# Nanobody design review: a Mesorhizobium aminopeptidase P family protein

The target was an aminopeptidase P family N-terminal domain-containing protein from Mesorhizobium sp.

Target sequence: MATTSAAIPLTGLSFPKSEYERRLQNVFEAMERAKLDALVVSSHGRLQYLSGYNGRGAYFAPFPLILVPGQKPVMVVREYEMGAVRPDTWVEEIVPYT

Starting nanobody, numbered sequentially rather than by an antibody scheme: QVQLQESGGGLVQAGGSLRLSCAASGNVGSIVYMGWYRQAPGKERELVASIIGDVIINYADSVKGRFTISRDNAKNTVYLQMNSLKPEDTAVYYCAAQLLHGDIILLPRNRKYAYWGQGTQVTVSS

Modelled complex:
Amino acid sequence: MATTSAAIPLTGLSFPKSEYERRLQNVFEAMERAKLDALVVSSHGRLQYLSGYNGRGAYFAPFPLILVPGQKPVMVVREYEMGAVRPDTWVEEIVPYT
Amino acid sequence: QVQLQESGGGLVQAGGSLRLSCAASGNVGSIVYMGWYRQAPGKERELVASIIGDVIINYADSVKGRFTISRDNAKNTVYLQMNSLKPEDTAVYYCAAQLLHGDIILLPRNRKYAYWGQGTQVTVSS
């Protein structure tokens, strides 16, 4: 990635956004074949694979990733982790809980 | 196990309003999905409105702008506010809930893993 601030590292993402988008599209296609309206995942491995988030917060509290075909994914996180989670994921909709 | 009890149905004139309630009891702390479905005579049960994880709300196209789903977690109750009612809204309305098991939940279209209430009749006269 070319940036105007090359000294600031991108944290948390191991792959380009397009790779995570492709993974998500594969999940949506599998969901349609299985006739699933929604999928909620919160295990650390599934969360990292789909959202890129690999922080410690998900080991101490549930950080569900909610997937509904035709909608943007939603990640629900502890309120005090919002600042750490937002830069570490490509997921745009992040909702806090207390 | 979760038990669901609907209330608030009845007879109303077209253009009127009703508020349905669905109170959940039992193992309510695991509920991740709550929704309202309806079934008119001779038709299949269809989704009306749902809420997932207290954050994702969906509506059937036929009710968007007229119906509002909300949840009161302190009372473990989901509501369906129905405004601008039409005769085609006449149906038995059912509450459904699905619990989180482990670190994944699958929400099948047929809702085979959901718990259901007994239903409440809504009749809209023209």

All structures and binding effects here were computed rather than measured, and they could be mistaken.

## Y33L+I105V+R109Y

In our computational screen, Y33L+I105V+R109Y was predicted to weaken binding relative to the starting design. The mutant had no reliable docked position. In the starting nanobody, CDR1 residue Y33 had no consistent partner, while CDR3 residue I105 lay against target V40 and hydrogen-bonded to its backbone. Binder R109, also in CDR3, formed salt bridges with target E32 and D37, which tyrosine cannot do. Losing that charge was a plausible cause, though untested alone. The starting design remained the incumbent.

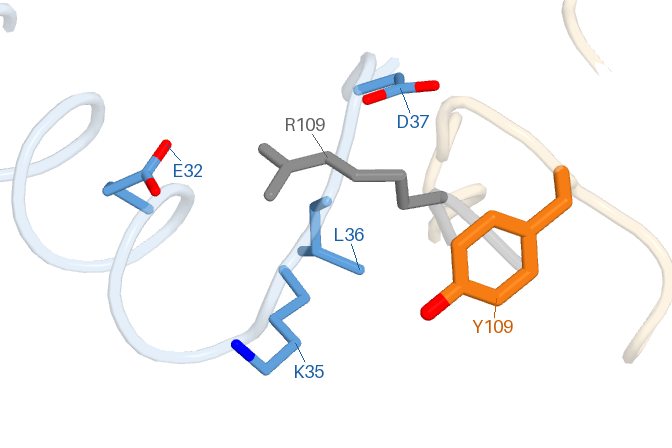
R109Y near target E32, K35, L36 and D37, with the mutant laid onto the earlier pose (old side chain gray, new one orange, target residues blue). Each close-up shows one of several predicted models, with close polar atoms joined by dashes; the discussion ignores those that don't recur across predictions.

## I105W

Honestly, the I105W mutant looked like a large improvement in predicted binding. Tryptophan kept isoleucine's backbone hydrogen bond and side-chain contact with target V40 and also reached target A38. Its broad ring probably covered this nonpolar strand surface more fully, outweighing a lost contact between binder I52 and target I66. This mutant became the incumbent.

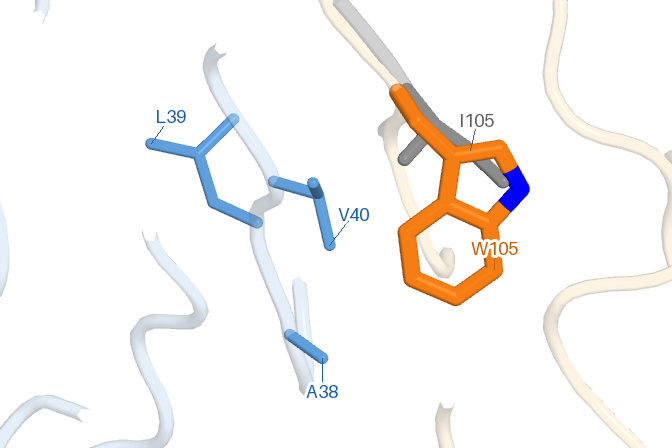
I105W beside target A38, L39 and V40.

## L106F+L107M+P108Y

The model suggested that L106F+L107M+P108Y left affinity lower than the incumbent's. Along CDR3, F106 added target L39 to leucine's contact with L36, M107 kept the backbone bonds to target D37 and A38 while leaning further onto D37, and Y108 met target L36 as proline had. Binder I52 also regained target I66. These contacts did not explain the decline, and the mutant was dropped.

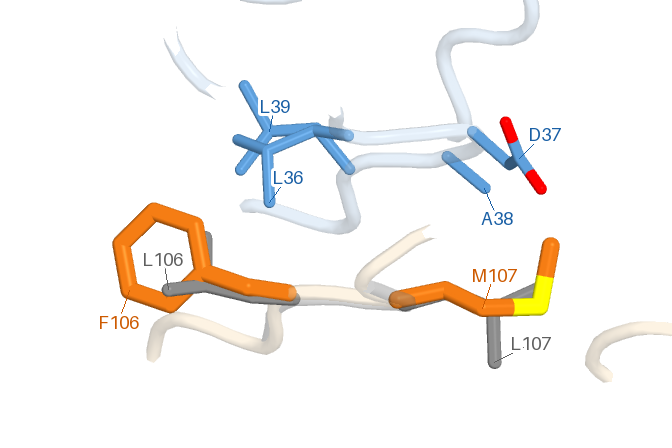
L107M and L106F with target L36, D37, A38 and L39.

## H101T+W105V+R109V

Our screen predicted that H101T+W105V+R109V would weaken binding sharply. No dependable complex emerged. Binder H101 had lacked a regular partner, but the other replacements removed the ring over target A38 and V40 and the positive charge facing target E32 and D37. Either loss could have mattered, and the incumbent stayed.

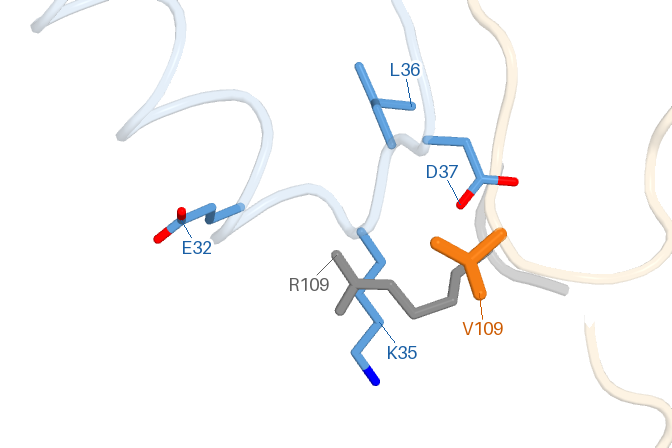
R109V near target E32, K35, L36 and D37.

## P108I

Honestly, P108I looked like a long step backward in the predictions. Binder P108 had rested against target L36, whereas the mutant could not be placed with any certainty. Isoleucine is amply hydrophobic, so proline's restraint on the CDR3 backbone may have mattered more than nonpolar surface alone. Proline was retained.

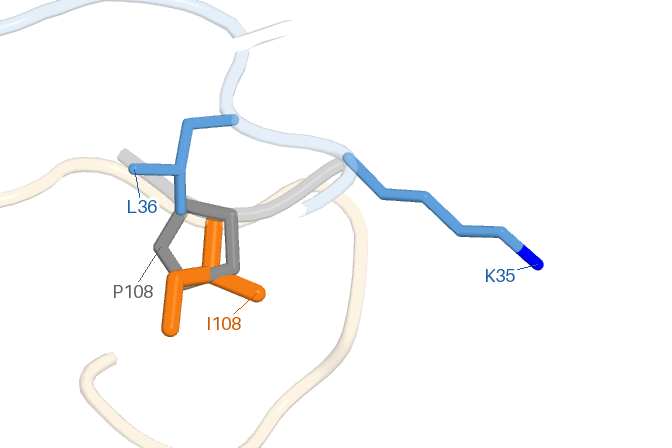
P108I next to target K35 and L36.

## L100M

The model suggested that L100M raised affinity above the incumbent's. Leucine at this CDR3 position had made no lasting contact, but methionine reached target V40. Its longer, flexible side chain presumably extended the nonpolar cover around a residue already touched by binder W105. The replacement joined I105W in the incumbent.

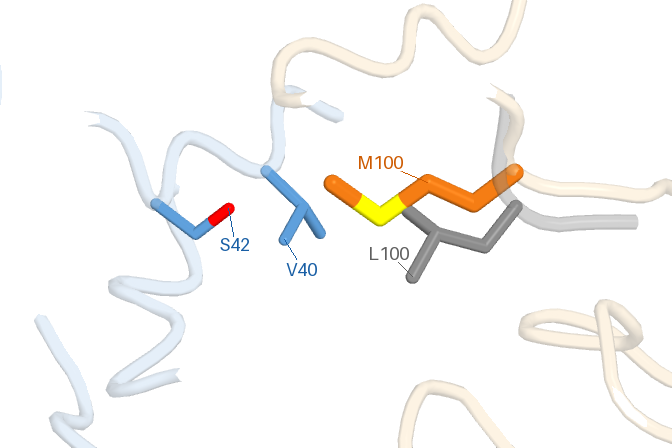
L100M with target V40 and S42.

## L107I

In our computational screen, L107I was predicted to weaken binding greatly. Isoleucine preserved the backbone bonds to target D37 and A38, but of leucine's side-chain contacts with those residues it kept only A38. Binder M100 also lost target V40 and binder W105 lost target A38, although binder R111 moved against target D37. Branching close to the backbone may have disturbed the fit of the whole loop. Leucine stayed.

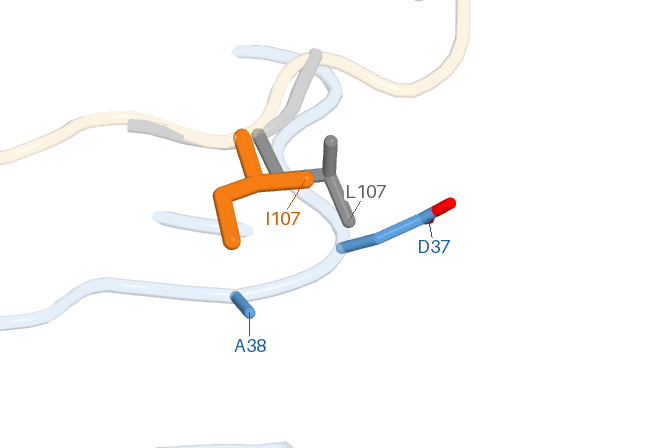
L107I beside target D37 and A38.

## W105V

The W105V mutant looked like a step backward in modelled binding. Valine kept the backbone bond to target V40 but gave up the ring's contacts with target A38 and V40. Binder D103 lost its salt bridge to target R46, and new contacts from binder V32 to target V40 and binder R111 to target D37 evidently did not compensate. Together with I105W, this suggested that the position rewarded a large side chain. The incumbent kept tryptophan.

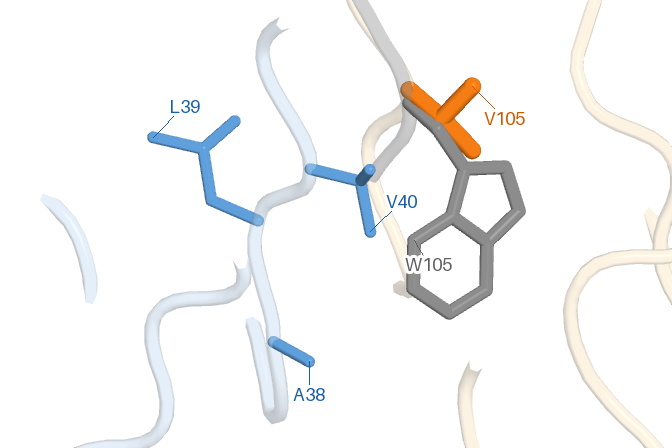
W105V facing target A38, L39 and V40.

## G53L+I56V+I104P

The model suggested that G53L+I56V+I104P left affinity far higher than before. In CDR2, G53 had only grazed target I66, whereas leucine settled against both P64 and I66. Binder V56 held target I66 and V74 but let go of V68. In CDR3, P104 kept target L39 and released V41.

Neighboring binder D103 exchanged its backbone-to-backbone bond with target S42 for side-chain bonds to the backbone of S42 and S43. Binder M100 lost target V40, and binder W105 lost target A38. Leucine may have filled an empty hydrophobic space while proline positioned D103, but their contributions were not separated. All three replacements entered the incumbent.

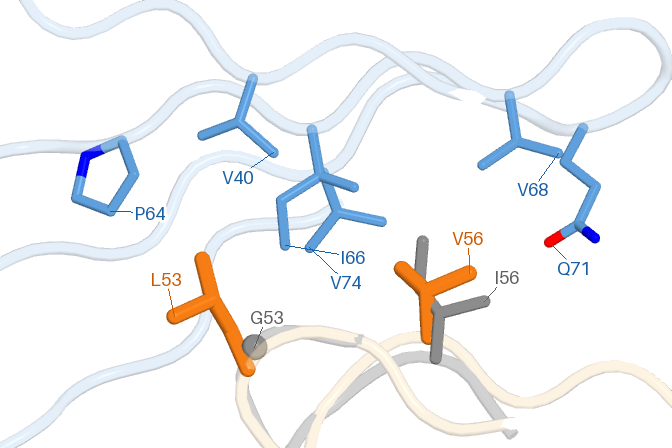
I56V and G53L with target V40, P64, I66, V68, Q71 and V74.

## P108S

Our screen predicted much weaker binding for P108S. Where proline had sat firmly against target L36, serine only brushed target K35, L36 and D37. Binder V55 gained target V76, to little apparent benefit. Serine offered neither proline's nonpolar ring nor its backbone restraint, and the isoleucine result had already suggested that hydrophobicity was insufficient. The incumbent stood.

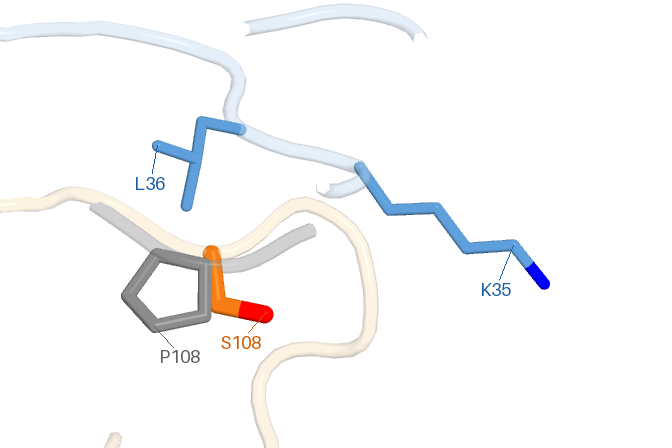
P108S near target K35 and L36.

## I52L

Honestly, the I52L mutant looked like a wash in predicted affinity. Leucine kept this CDR2 position's contact with target I66 and added V40. Meanwhile, binder L106 lost target L39 and binder L107 lost its side-chain contact with target D37. The gains and losses may have cancelled, and the replacement was not adopted.

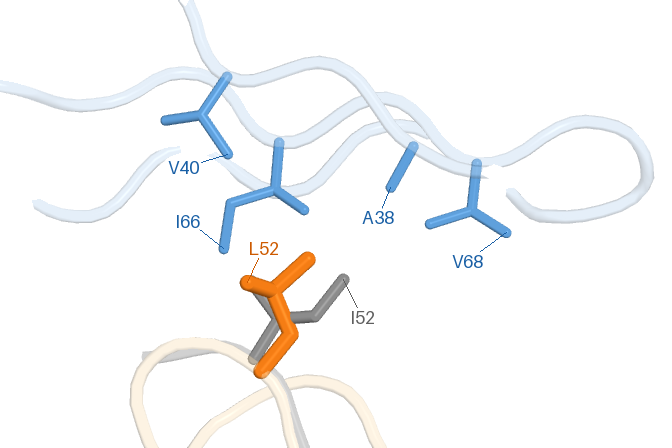
I52L among target A38, V40, I66 and V68.

## P104I+L107P+R109V

The model suggested that P104I+L107P+R109V lowered affinity. Binder I104 left target L39 and took over the backbone bond and contact with target V40 from binder W105. Binder P107 touched target L36 instead of pairing with D37 and A38, and binder V109 engaged nothing consistently. Framework residues moved in, with Y37 and L47 meeting target D37 and E44 forming a salt bridge with target K35.

The loop appeared to have slipped along the target strand. Proline lacks a backbone NH to donate, which could explain the slip, but the arginine's salt bridges vanished too. The incumbent was unchanged.

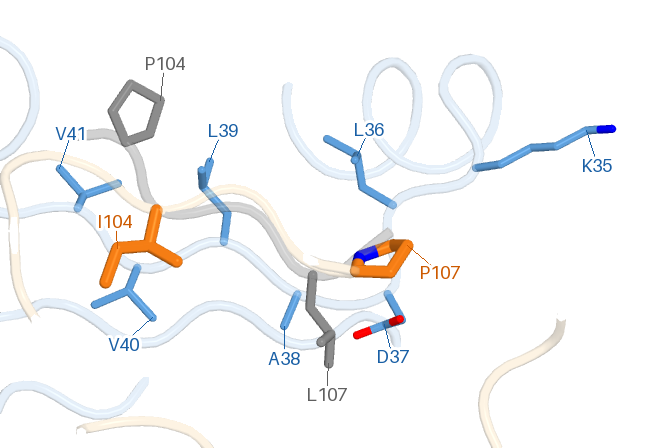
L107P and P104I along target K35 through V41.

## I52V

In our computational screen, I52V was predicted to weaken binding. Isoleucine had pressed against target I66, but valine only skimmed I66 and V40, even as binder V56 picked up target V68. Since leucine had been tolerated, the shorter side chain probably lacked the necessary reach. Isoleucine stayed.

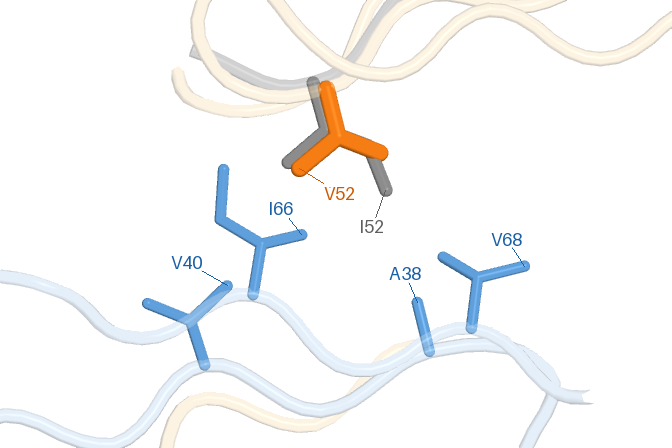
I52V among target A38, V40, I66 and V68.

## I57F+L106I+R111L

The I57F+L106I+R111L mutant looked about level with the incumbent in the predictions. In CDR2, a glancing contact with target Q71 became a hydrogen bond from the backbone of F57. In CDR3, I106 kept target L36 but lost L39, L111 gave up arginine's salt bridge to target D37, and L107 eased off D37. That salt bridge seemed dispensable here, although the new bond might have masked a cost. None of the replacements was carried forward.

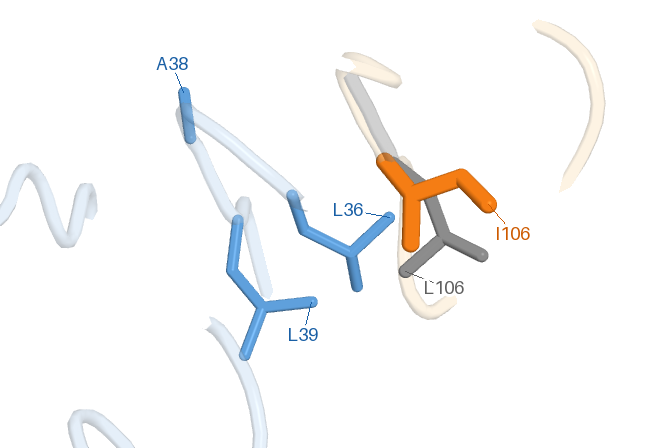
L106I with target L36, A38 and L39.

## W105L+L106T+R111F

The model suggested that W105L+L106T+R111F left affinity far below the incumbent's. Binder L105 still bonded to and touched target V40, and binder T106 still met target L36 and L39. Binder F111 could not replace the salt bridge to target D37, and binder L107 lost its side-chain contact there. The similar contacts explained little of so large a drop. A smaller residue at 105 and a more polar one at 106 may have buried less nonpolar surface. The mutant was set aside.

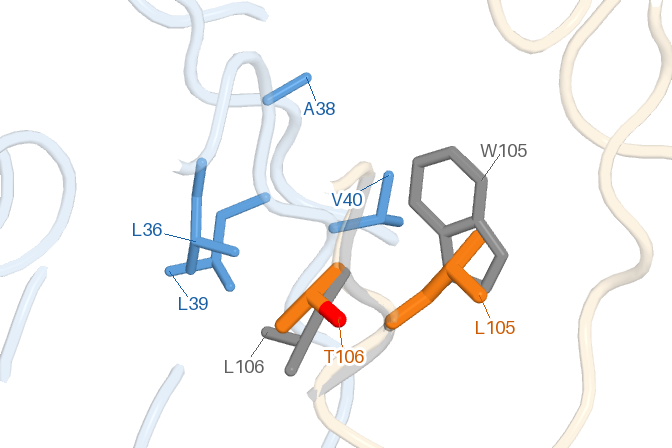
W105L and L106T beside target L36, A38, L39 and V40.

## N58D+P104S+R109M

Our screen predicted that N58D+P104S+R109M would weaken binding severely. In CDR2, D58 turned a faint contact with target Q71 into a hydrogen bond and reached target V68. However, binder S104 lost target L39 and only grazed S42, while binder D103 lost its bonds to target S42 and S43. Binder M109 gave up the salt bridges and the backbone bond to target K35, pairing instead with the backbone of D37 and A38. This suggested a displaced CDR3, with no single replacement clearly responsible. The incumbent was kept.

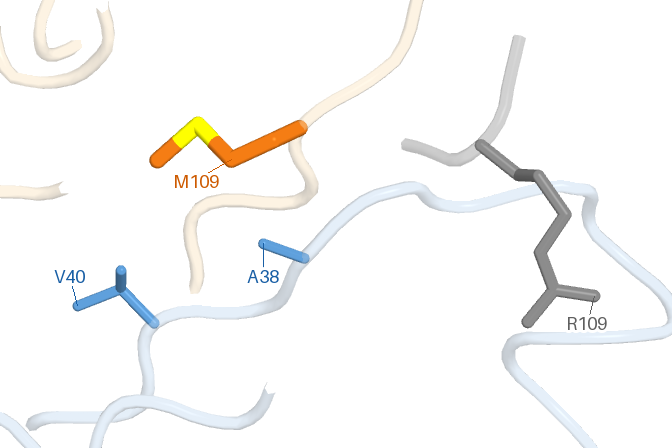
R109M near target A38 and V40, with the old binder laid onto the new pose.

## L107N

Honestly, L107N looked like a major setback for predicted binding. Asparagine lost leucine's backbone pairing with target D37 and A38 and lay against target L36 instead. Binder D103 came away from target S42 and S43, while framework Y37 and L47 moved onto target D37. Given that isoleucine had also fared poorly, both leucine's shape and its nonpolar character probably helped seat the strand. Leucine was retained.

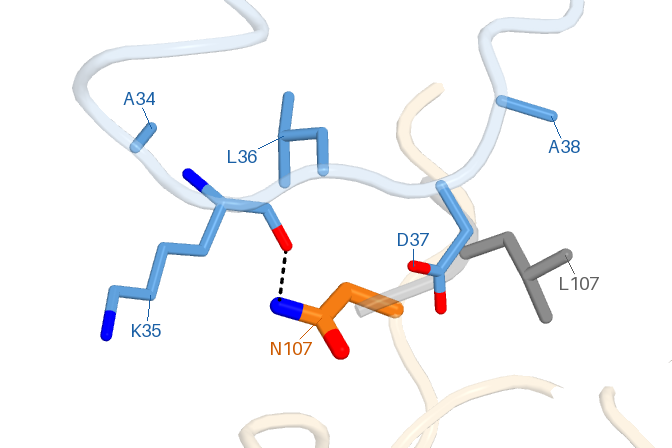
L107N along target A34 through A38.

## P108N

The model suggested that P108N left affinity much lower than before. Asparagine lost proline's contact with target L36 and found no stable substitute. Binder L106 lost target L39, binder L107 slid off target D37, and binder R109 lost its salt bridge to target E32. New links from binder Y37, V55 and I57 to target D37, V76 and Q71, respectively, did not offset this. The spreading disruption again suggested that proline shaped the loop, and the incumbent remained.

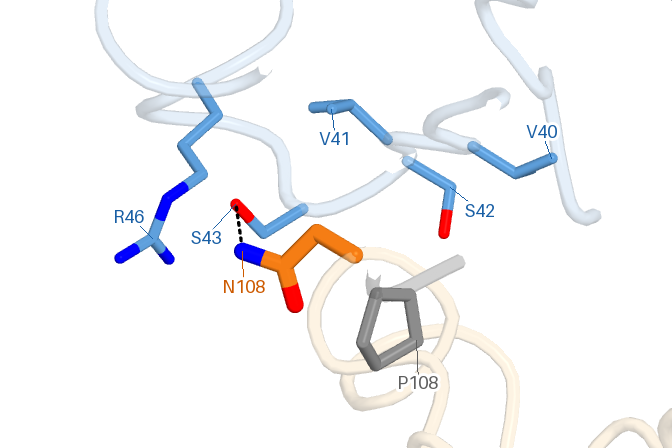
P108N with the old binder laid onto the new pose, showing target V40, V41, S42, S43 and R46.

## The final design and what the predictions favored

The best design carried G53L+I56V+L100M+I104P+I105W. It was predicted to bind far better than the starting nanobody, with a confidently modelled interface.

Final sequence: QVQLQESGGGLVQAGGSLRLSCAASGNVGSIVYMGWYRQAPGKERELVASIILDVVINYADSVKGRFTISRDNAKNTVYLQMNSLKPEDTAVYYCAAQLMHGDPWLLPRNRKYAYWGQGTQVTVSS

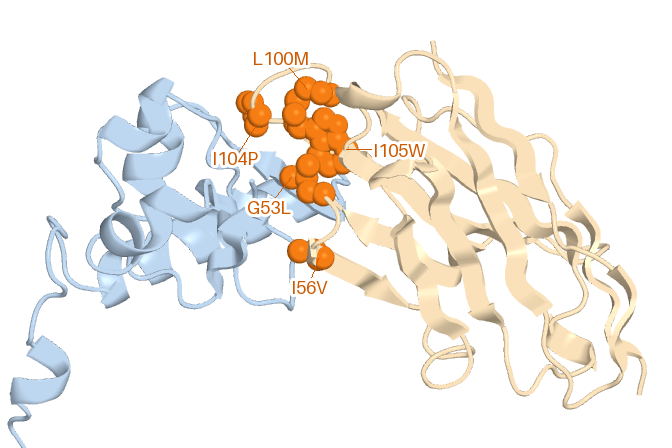
The whole final complex, with the target pale blue, the binder pale orange and side chains that differ from the start as orange spheres.

The predictions favored a CDR3 paired along the target's D37–V40 strand, with backbone bonds from binder positions 105 and 107. The best-supported side chains were a large aromatic at 105 over target V40, leucine at 107 and proline at 108 against target L36. Position 106 supplied nonpolar contact with target L36 and L39. Methionine at 100 helped when introduced, though its contact did not persist.

Polar residues flanked this stretch. Binder D103 bonded to the backbone of target S42 and S43, next to P104 on target L39. Binder R109 paired with target E32 and D37. Every mutant lacking that arginine was predicted to bind less well, but each carried other replacements too. R111 appeared more negotiable.

In CDR2, the predictions favored hydrophobic side chains over target P64, I66, V74 and V95: isoleucine or leucine at 52, leucine at 53 and valines at 55 and 56. The evidence for L53, V56 and P104 applied only to their combination.

The changes to avoid were shrinking positions 52 or 105, putting a beta-branched or polar residue at 107, and replacing P108. New peripheral contacts did not rescue predicted binding once CDR3 had slipped from its place on the target strand.